User: A binder has to pay for stripping water from a site that mixes charged, polar and greasy side chains. How does that play out on the UPF0102 protein SAMN05216198_2569 from Gammaproteobacteria?

The target sequence is: MNQLTDKQTTGNQAERTTEQILMNAGLRLLARNYRCKQGELDLVMRDADTVVFIEVRYRRRNQWGDPVETVDWRKQKRLIAAAHHYLLTHPHLVNQSCRFDVVAATGDPTDPASFRWIREAFTC

The starting minibinder, 92 residues long, is: DDWYDYRRDDRRDRRDYYKDPRYERRNREQLREPYGPDLRGKLIDVAINVAYQLKDAIEEARRSGGPSKKQIQRIINLAEFLIKILKLVAEQ

Here is the predicted structure of the unmutated complex.
Amino acid sequence: MNQLTDKQTTGNQAERTTEQILMNAGLRLLARNYRCKQGELDLVMRDADTVVFIEVRYRRRNQWGDPVETVDWRKQKRLIAAAHHYLLTHPHLVNQSCRFDVVAATGDPTDPASFRWIREAFTC
Amino acid sequence: DDWYDYRRDDRRDRRDYYKDPRYERRNREQLREPYGPDLRGKLIDVAINVAYQLKDAIEEARRSGGPSKKQIQRIINLAEFLIKILKLVAEQ
């Protein structure tokens, strides 16, 4: 088994911190790192009667380029396709609302103060 | 190094692991489990649900006095989802 790189470890930390932030806000975890032919979903959570697909974005340092929270249209299409597959494998959730949130962080991936939560960044 | 956004690297999102036999088998097993032996019939039920969501999304966009970009995108996403489901029905 290959060792995790520093970048993979930092990404895992950002996902864990995101999970804790959202659970503290009342969301419940449904899945981590869901993978299918169409793509991957970082976190799938439930906010009352809404299925929330979360894209976790992390950048070590702020820079003037694209904002860390930006998800380009090609990535959005892959995420939407993966979310649709998730719903197909969990058909009891199909009749519920869904949305995509982005949780973006810059700096320390373990410090909640470094994170921003953008609700409904794009639609399902 | 300081500019690295490990999540912005589209090459990682497009690696050949999507063609990994483990993902292919997992996808097939995932559909069989929640649908059981009446996969085709239950997929039709899901398609009907999505069709109602699509109708509701179109009606909401019409009531808005001119649909927003987000509303149009929602309609497109639901239509694409419905097509995906119907293709699966056709494969059964």

Advisor: It depends on what each binder side chain offers in place of that water. All structures and binding effects here are computed from a model's assessment of the interface, not measured. Each mutant of the binder is compared with the baseline, the best design so far.

User: Take arginine 14 to aspartate with tyrosine 17 to valine, both in the binder's opening loop. Arg14 has no steady partner, while Tyr17 hydrogen-bonds to target Glu40. Is my colleague right to expect poorer binding?

Advisor: No, predicted binding is comparable, so the baseline stays. Neither new residue holds the target, but the binder shifts and its Arg74 bonds to the backbone of target Cys124, possibly offsetting the loss.

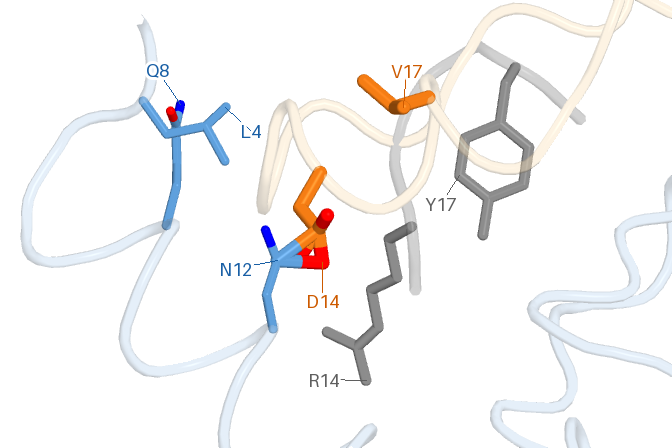
Arginine 14 to aspartate and tyrosine 17 to valine, with old side chains gray, new ones orange, and target Leu4, Gln8 and Asn12 blue. These views use one predicted model apiece and draw its polar contacts as dashes; the text follows the consensus of the predictions, so the two can differ.

User: Does tyrosine 4 to histidine with phenylalanine 81 to tryptophan make a weaker binder? Tyr4 rests on target Lys7, and Phe81, in the third helix, on target His84, Leu87 and Leu88.

Advisor: Yes, far weaker in the prediction. His4 only grazes Lys7, and Trp81 trades Leu88 for target Val94 as the binder shifts. The larger ring may fit poorly, though either change could be responsible.

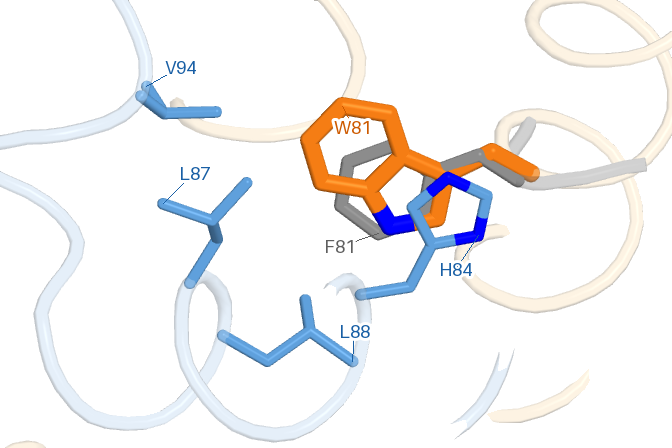
Phenylalanine 81 to tryptophan, with target His84, Leu87, Leu88 and Val94.

User: Leucine 31 to valine alters a first-helix residue lying against target Leu88 and Thr89. Pick the word: stronger or weaker?

Advisor: Weaker, by a large predicted margin. The model cannot place this mutant reliably. Valine is shorter and less comfortable in a helix, so leucine's reach or shape probably matters.

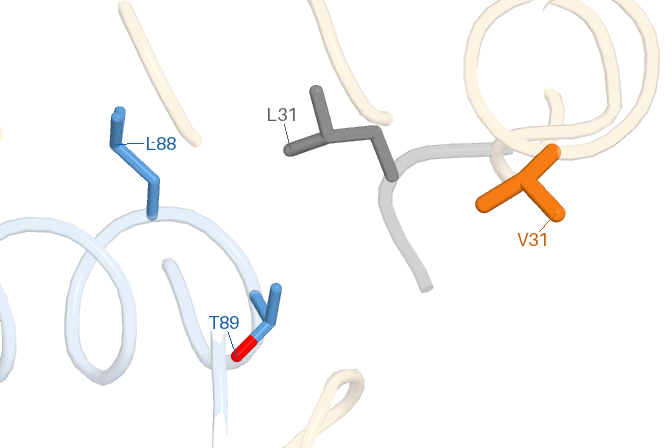
Leucine 31 to valine, with target Leu88 and Thr89.

User: Is asparagine 77 to phenylalanine favourable? From the third helix, Asn77 touches target Ile80 and Cys124 and hydrogen-bonds to the backbone of Thr123 and Cys124.

Advisor: Yes, it is predicted to be favourable, and it joins the baseline. The ring nestles among target Ile80, Ala83, His84, Leu87, Cys98, Phe100 and Cys124. Filling this largely nonpolar pocket likely outweighs the lost hydrogen bonds. The binder also shifts, bringing its Glu24 and Asn27 onto target Lys37.

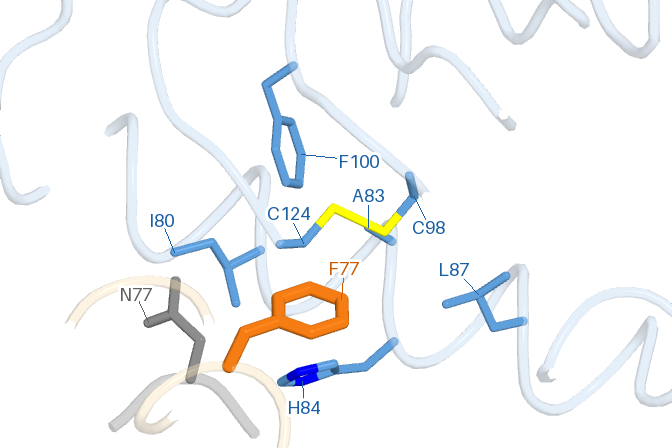
Asparagine 77 to phenylalanine, with target Ile80, His84, Leu87, Cys98 and Phe100.

User: How would binding shift with phenylalanine 81 to histidine? Phe81 now lies against target His84, Leu87, Leu88 and Val94.

Advisor: It is predicted to weaken sharply, and no dependable arrangement emerges. A smaller, more polar ring probably covers these greasy side chains poorly.

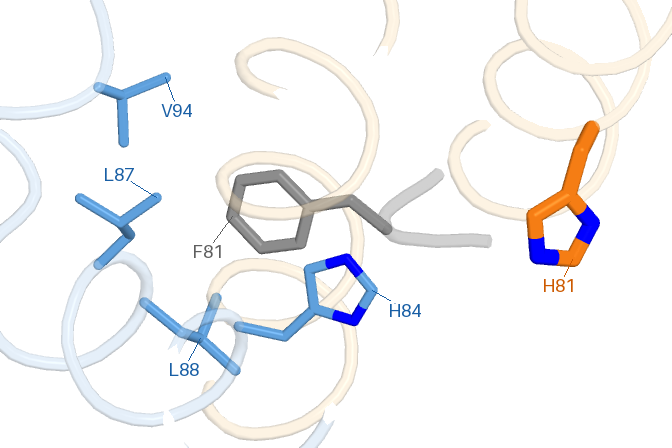
Phenylalanine 81 to histidine, with target His84, Leu87, Leu88 and Val94.

User: My colleague thinks arginine 8 to tyrosine with glutamate 24 to aspartate binds more poorly. Arg8 has no lasting contact, and Glu24 forms a salt bridge with target Lys37. Is that view correct?

Advisor: No, modelled binding is comparable, and the baseline holds. Tyr8 finds no steady partner, while Asp24 keeps the salt bridge, suggesting that the shorter acid reaches far enough.

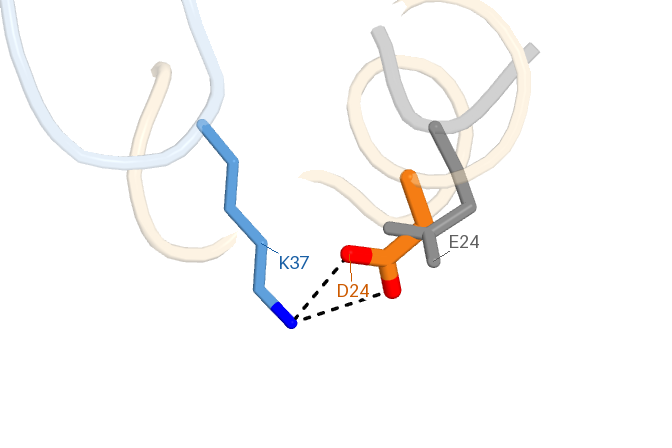
Glutamate 24 to aspartate, with target Lys37.

User: I wonder whether arginine 7 to lysine weakens binding. This loop arginine only brushes target Glu15 and Asp42.

Advisor: Not weaker, just equivalent in the prediction, so it is not kept. Lys7 forms salt bridges with target Asp42 and Glu55 and bonds to the backbone of Val56. These pairings may only repay the cost of shedding water.

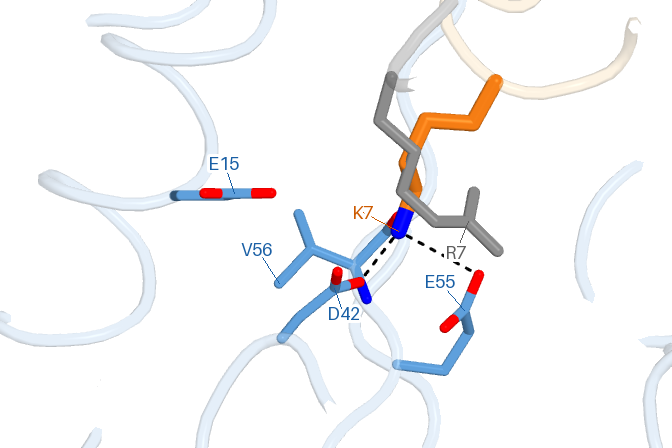
Arginine 7 to lysine, with target Glu15, Asp42, Glu55 and Val56.

User: Stronger or weaker for asparagine 27 to aspartate? In the first helix, Asn27 touches target Cys36 and His85 and hydrogen-bonds to Gln38 and the backbone of Lys37.

Advisor: Neither; computed binding is about equal, and Asn27 stays. In a shifted pose, Asp27 keeps the packing and backbone bond but loses the bond to Gln38, which therefore seems dispensable.

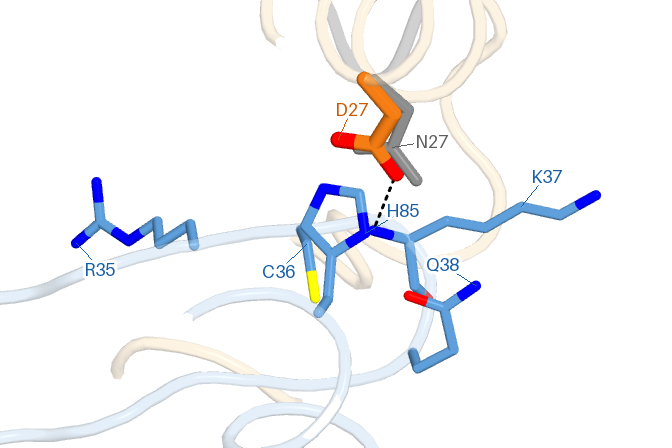
Asparagine 27 to aspartate, with target Cys36, Lys37, Gln38 and His85.

User: Could you say whether lysine 84 to tyrosine with leucine 88 to valine is favourable? In the third helix, Lys84 touches target His84 and bonds to the backbone of Ala81, while binder Leu88 meets target Leu88.

Advisor: Yes, the prediction is favourable, and both enter the baseline alongside Phe77. Tyr84 lies against target Gln38, His84, His85 and Leu88, hydrogen-bonding to Gln38 and His85. Binder Val88 still touches target Leu88, now joined by binder Val46 and Ile85. A ring with a polar tip plausibly suits this mixed patch, but the two changes cannot be credited separately.

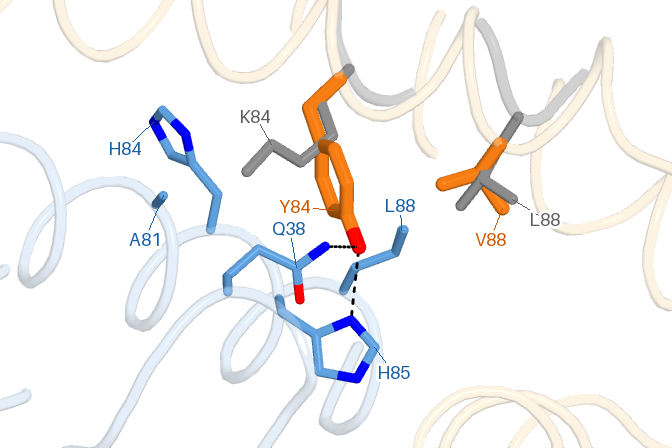
Lysine 84 to tyrosine and leucine 88 to valine, with target Gln38, Ala81, His84, His85 and Leu88.

User: What would asparagine 27 to glutamate with phenylalanine 77 to leucine do to binding? Asn27 contacts target Lys37, Gln38 and His85, and Phe77 fills the pocket around target Phe100.

Advisor: Binding is expected to fall steeply, and the model finds no trustworthy pose. Leucine may underfill the pocket, or glutamate may be too long for its polar niche.

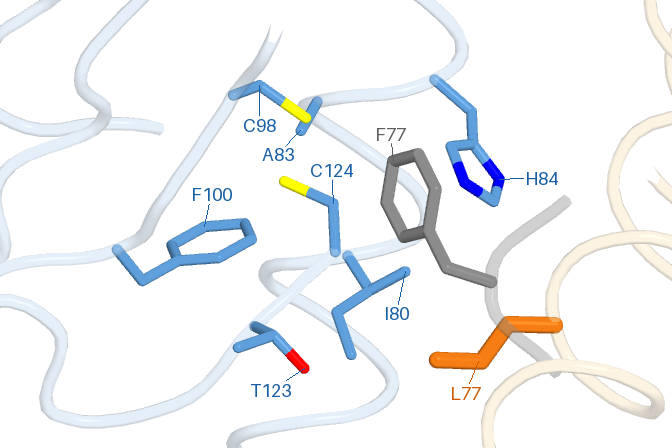
Phenylalanine 77 to leucine, with target Ile80, His84, Cys98 and Phe100.

User: Asparagine 49 to leucine replaces a second-helix residue that hydrogen-bonds to target Asn95. Is binding poorer, as my colleague suspects?

Advisor: No, it is predicted to be comparable, leaving the baseline alone. Leu49 leans on target Val94 instead, apparently an even trade of a hydrogen bond for nonpolar contact.

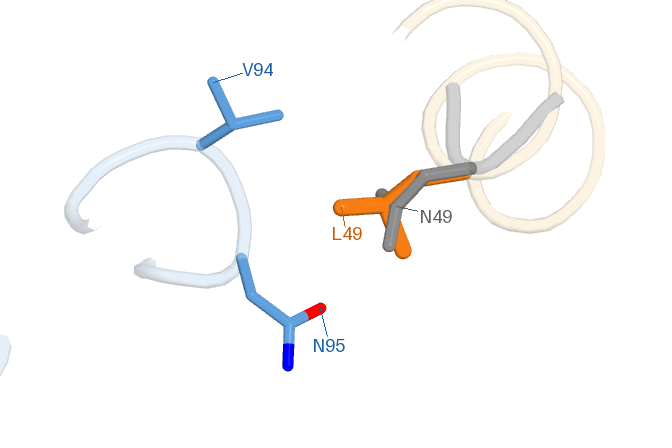
Asparagine 49 to leucine, with target Val94 and Asn95.

User: Does aspartate 5 to glutamine give a weaker binder? Asp5, in the loop, hardly reaches target Lys7.

Advisor: Not weaker, just equivalent as modelled, so Asp5 remains. Gln5 rests against Lys7, but a small contact from a loop probably adds little.

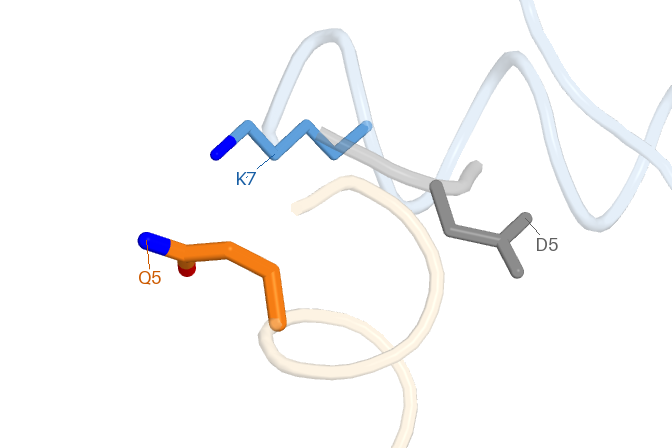
Aspartate 5 to glutamine, with target Lys7.

User: Which word fits tryptophan 3 to threonine with phenylalanine 77 to tyrosine, stronger or weaker? Trp3 skims target Arg61 and Gln63, and Phe77 occupies its pocket.

Advisor: Weaker, the prediction says. Thr3 grazes target Arg59 and Arg61. Tyr77 keeps target Ile80, His84, Cys98 and Cys124 but loses Leu87 and Phe100. Its hydroxyl may be unwelcome in the pocket, although the loop change could contribute.

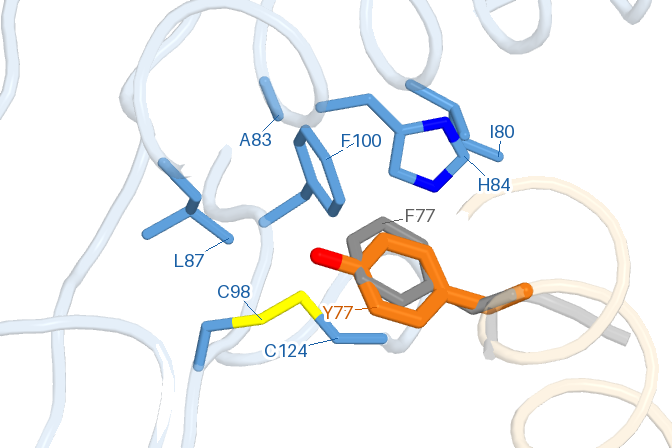
Phenylalanine 77 to tyrosine, with target Ile80, His84, Leu87 and Phe100.

User: Is arginine 12 to aspartate with tyrosine 23 to tryptophan good for binding? Arg12 has no regular partner, and first-helix Tyr23 touches target Cys36 and Lys37.

Advisor: It is predicted to be neutral, and neither is carried forward. Asp12 stays free, while Trp23 extends onto target Arg35. The extra contact may be too exposed to count.

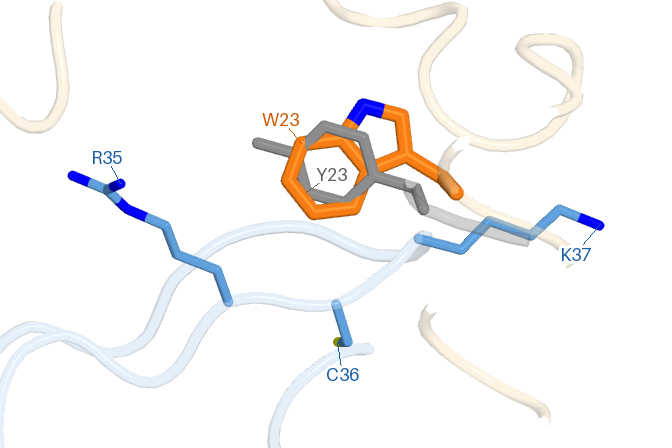
Tyrosine 23 to tryptophan, with target Arg35, Cys36 and Lys37.

User: How would binding respond to tyrosine 17 to glutamine with arginine 74 to histidine? Tyr17 now touches target Lys37, and third-helix Arg74 touches target Cys124.

Advisor: It is not expected to shift, so the baseline stands. Gln17 lets go of the target, while His74 keeps Cys124 and bonds to its backbone. The effects could be small or could cancel.

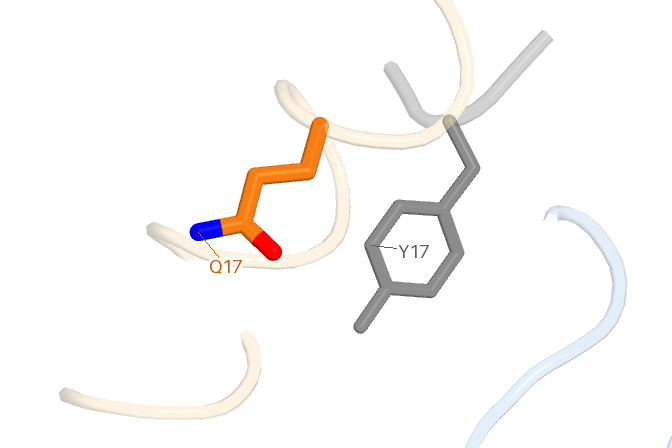
Tyrosine 17 to glutamine, with no target residue near enough to draw.

User: My colleague expects poorer binding from tyrosine 4 to phenylalanine with phenylalanine 77 to lysine. Tyr4 now just brushes target Lys7, and Phe77 sits in the pocket. Do you agree?

Advisor: Yes, predicted binding is far poorer, with no reliable placement. Burying lysine's charge among nonpolar residues is the likelier cause, though this pair does not isolate it.

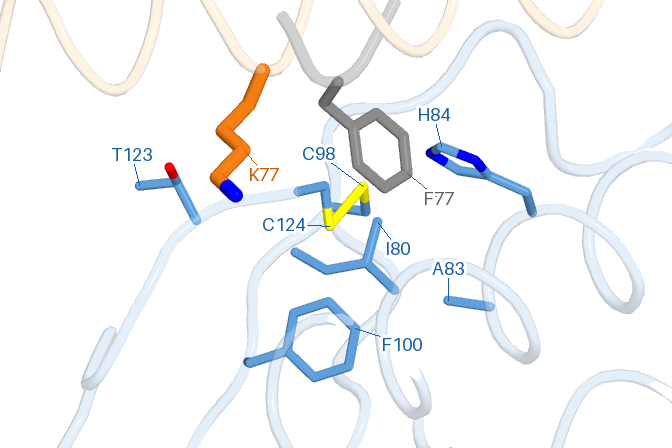
Phenylalanine 77 to lysine, with target Ile80, His84, Cys98 and Phe100.

User: Might arginine 12 to methionine weaken binding? Arg12 has no stable hold on the target.

Advisor: Computed binding is no weaker, just equivalent, and Arg12 stays. Met12 also lacks a partner, which probably explains the indifference.

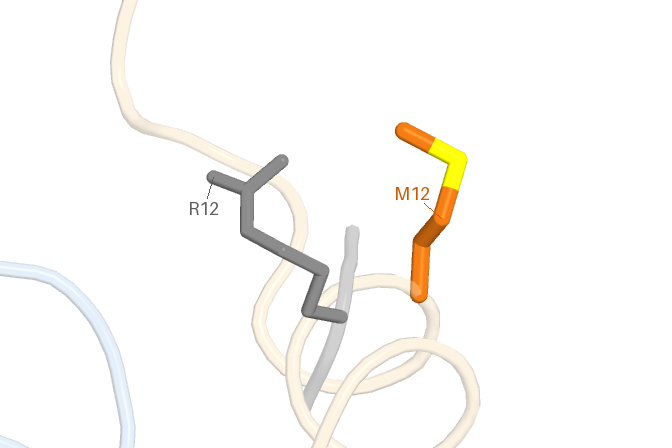
Arginine 12 to methionine, with no target residue close enough to show.

User: Lysine 69 to glutamate reverses a third-helix charge that makes no steady target contact. Stronger or weaker?

Advisor: Neither; the prediction is about equal, and the baseline is unchanged. Glu69 engages nothing either, so this charge seems to matter little.

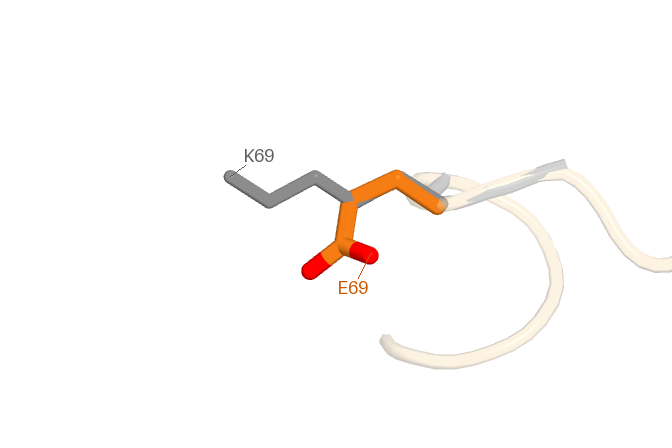
Lysine 69 to glutamate, with no target residue within drawing range.

User: Is tryptophan 3 to glutamate with aspartate 10 to lysine favourable? Trp3 lightly touches target Arg61 and Gln63, and Asp10 currently has no steady partner.

Advisor: It is neither favourable nor harmful as modelled, and is not adopted. Glu3 meets target Arg59, while Lys10 touches target Glu40 and forms salt bridges with Glu15 and Asp42. These added contacts do not explain the flat result.

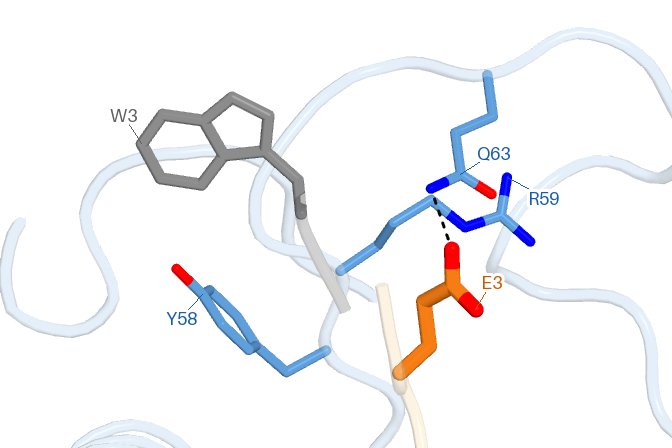
Tryptophan 3 to glutamate, with target Tyr58, Arg59 and Gln63.

User: Which design is best overall?

Advisor: The one carrying asparagine 77 to phenylalanine, lysine 84 to tyrosine and leucine 88 to valine, which is predicted to bind far better than the start.

Its sequence is: DDWYDYRRDDRRDRRDYYKDPRYERRNREQLREPYGPDLRGKLIDVAINVAYQLKDAIEEARRSGGPSKKQIQRIIFLAEFLIYILKVVAEQ

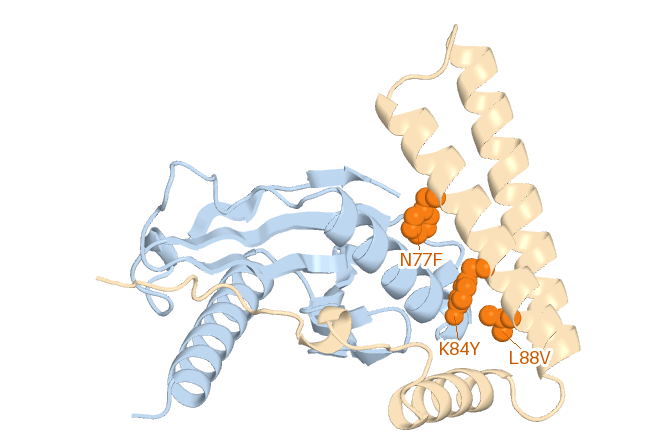
The whole final complex, with the target pale blue, the binder pale orange and side chains that differ from the start as orange spheres.

User: What does this target want from a binder?

Advisor: The predictions favour closely fitted nonpolar side chains along the target helix that runs through Ile80 to Thr89. Phenylalanine at binder position 77 fills the pocket beside target Leu87, Cys98 and Phe100. Phenylalanine at 81 covers target Leu87, Leu88 and Val94, and leucine at 31 reaches target Leu88 and Thr89. Tyrosine at binder position 84, judged only together with valine at 88, offers both packing and hydrogen bonds near target Gln38 and His85.

The predictions argue against valine at binder position 31 and histidine at 81. Tryptophan at 81 and leucine, tyrosine or lysine at 77 also look risky, as does glutamate at 27, though each appears only beside another change. Binder positions 23, 24, 49, 69 and 74 and much of the opening loop tolerate substitution, and extra salt bridges from that loop bring no predicted gain.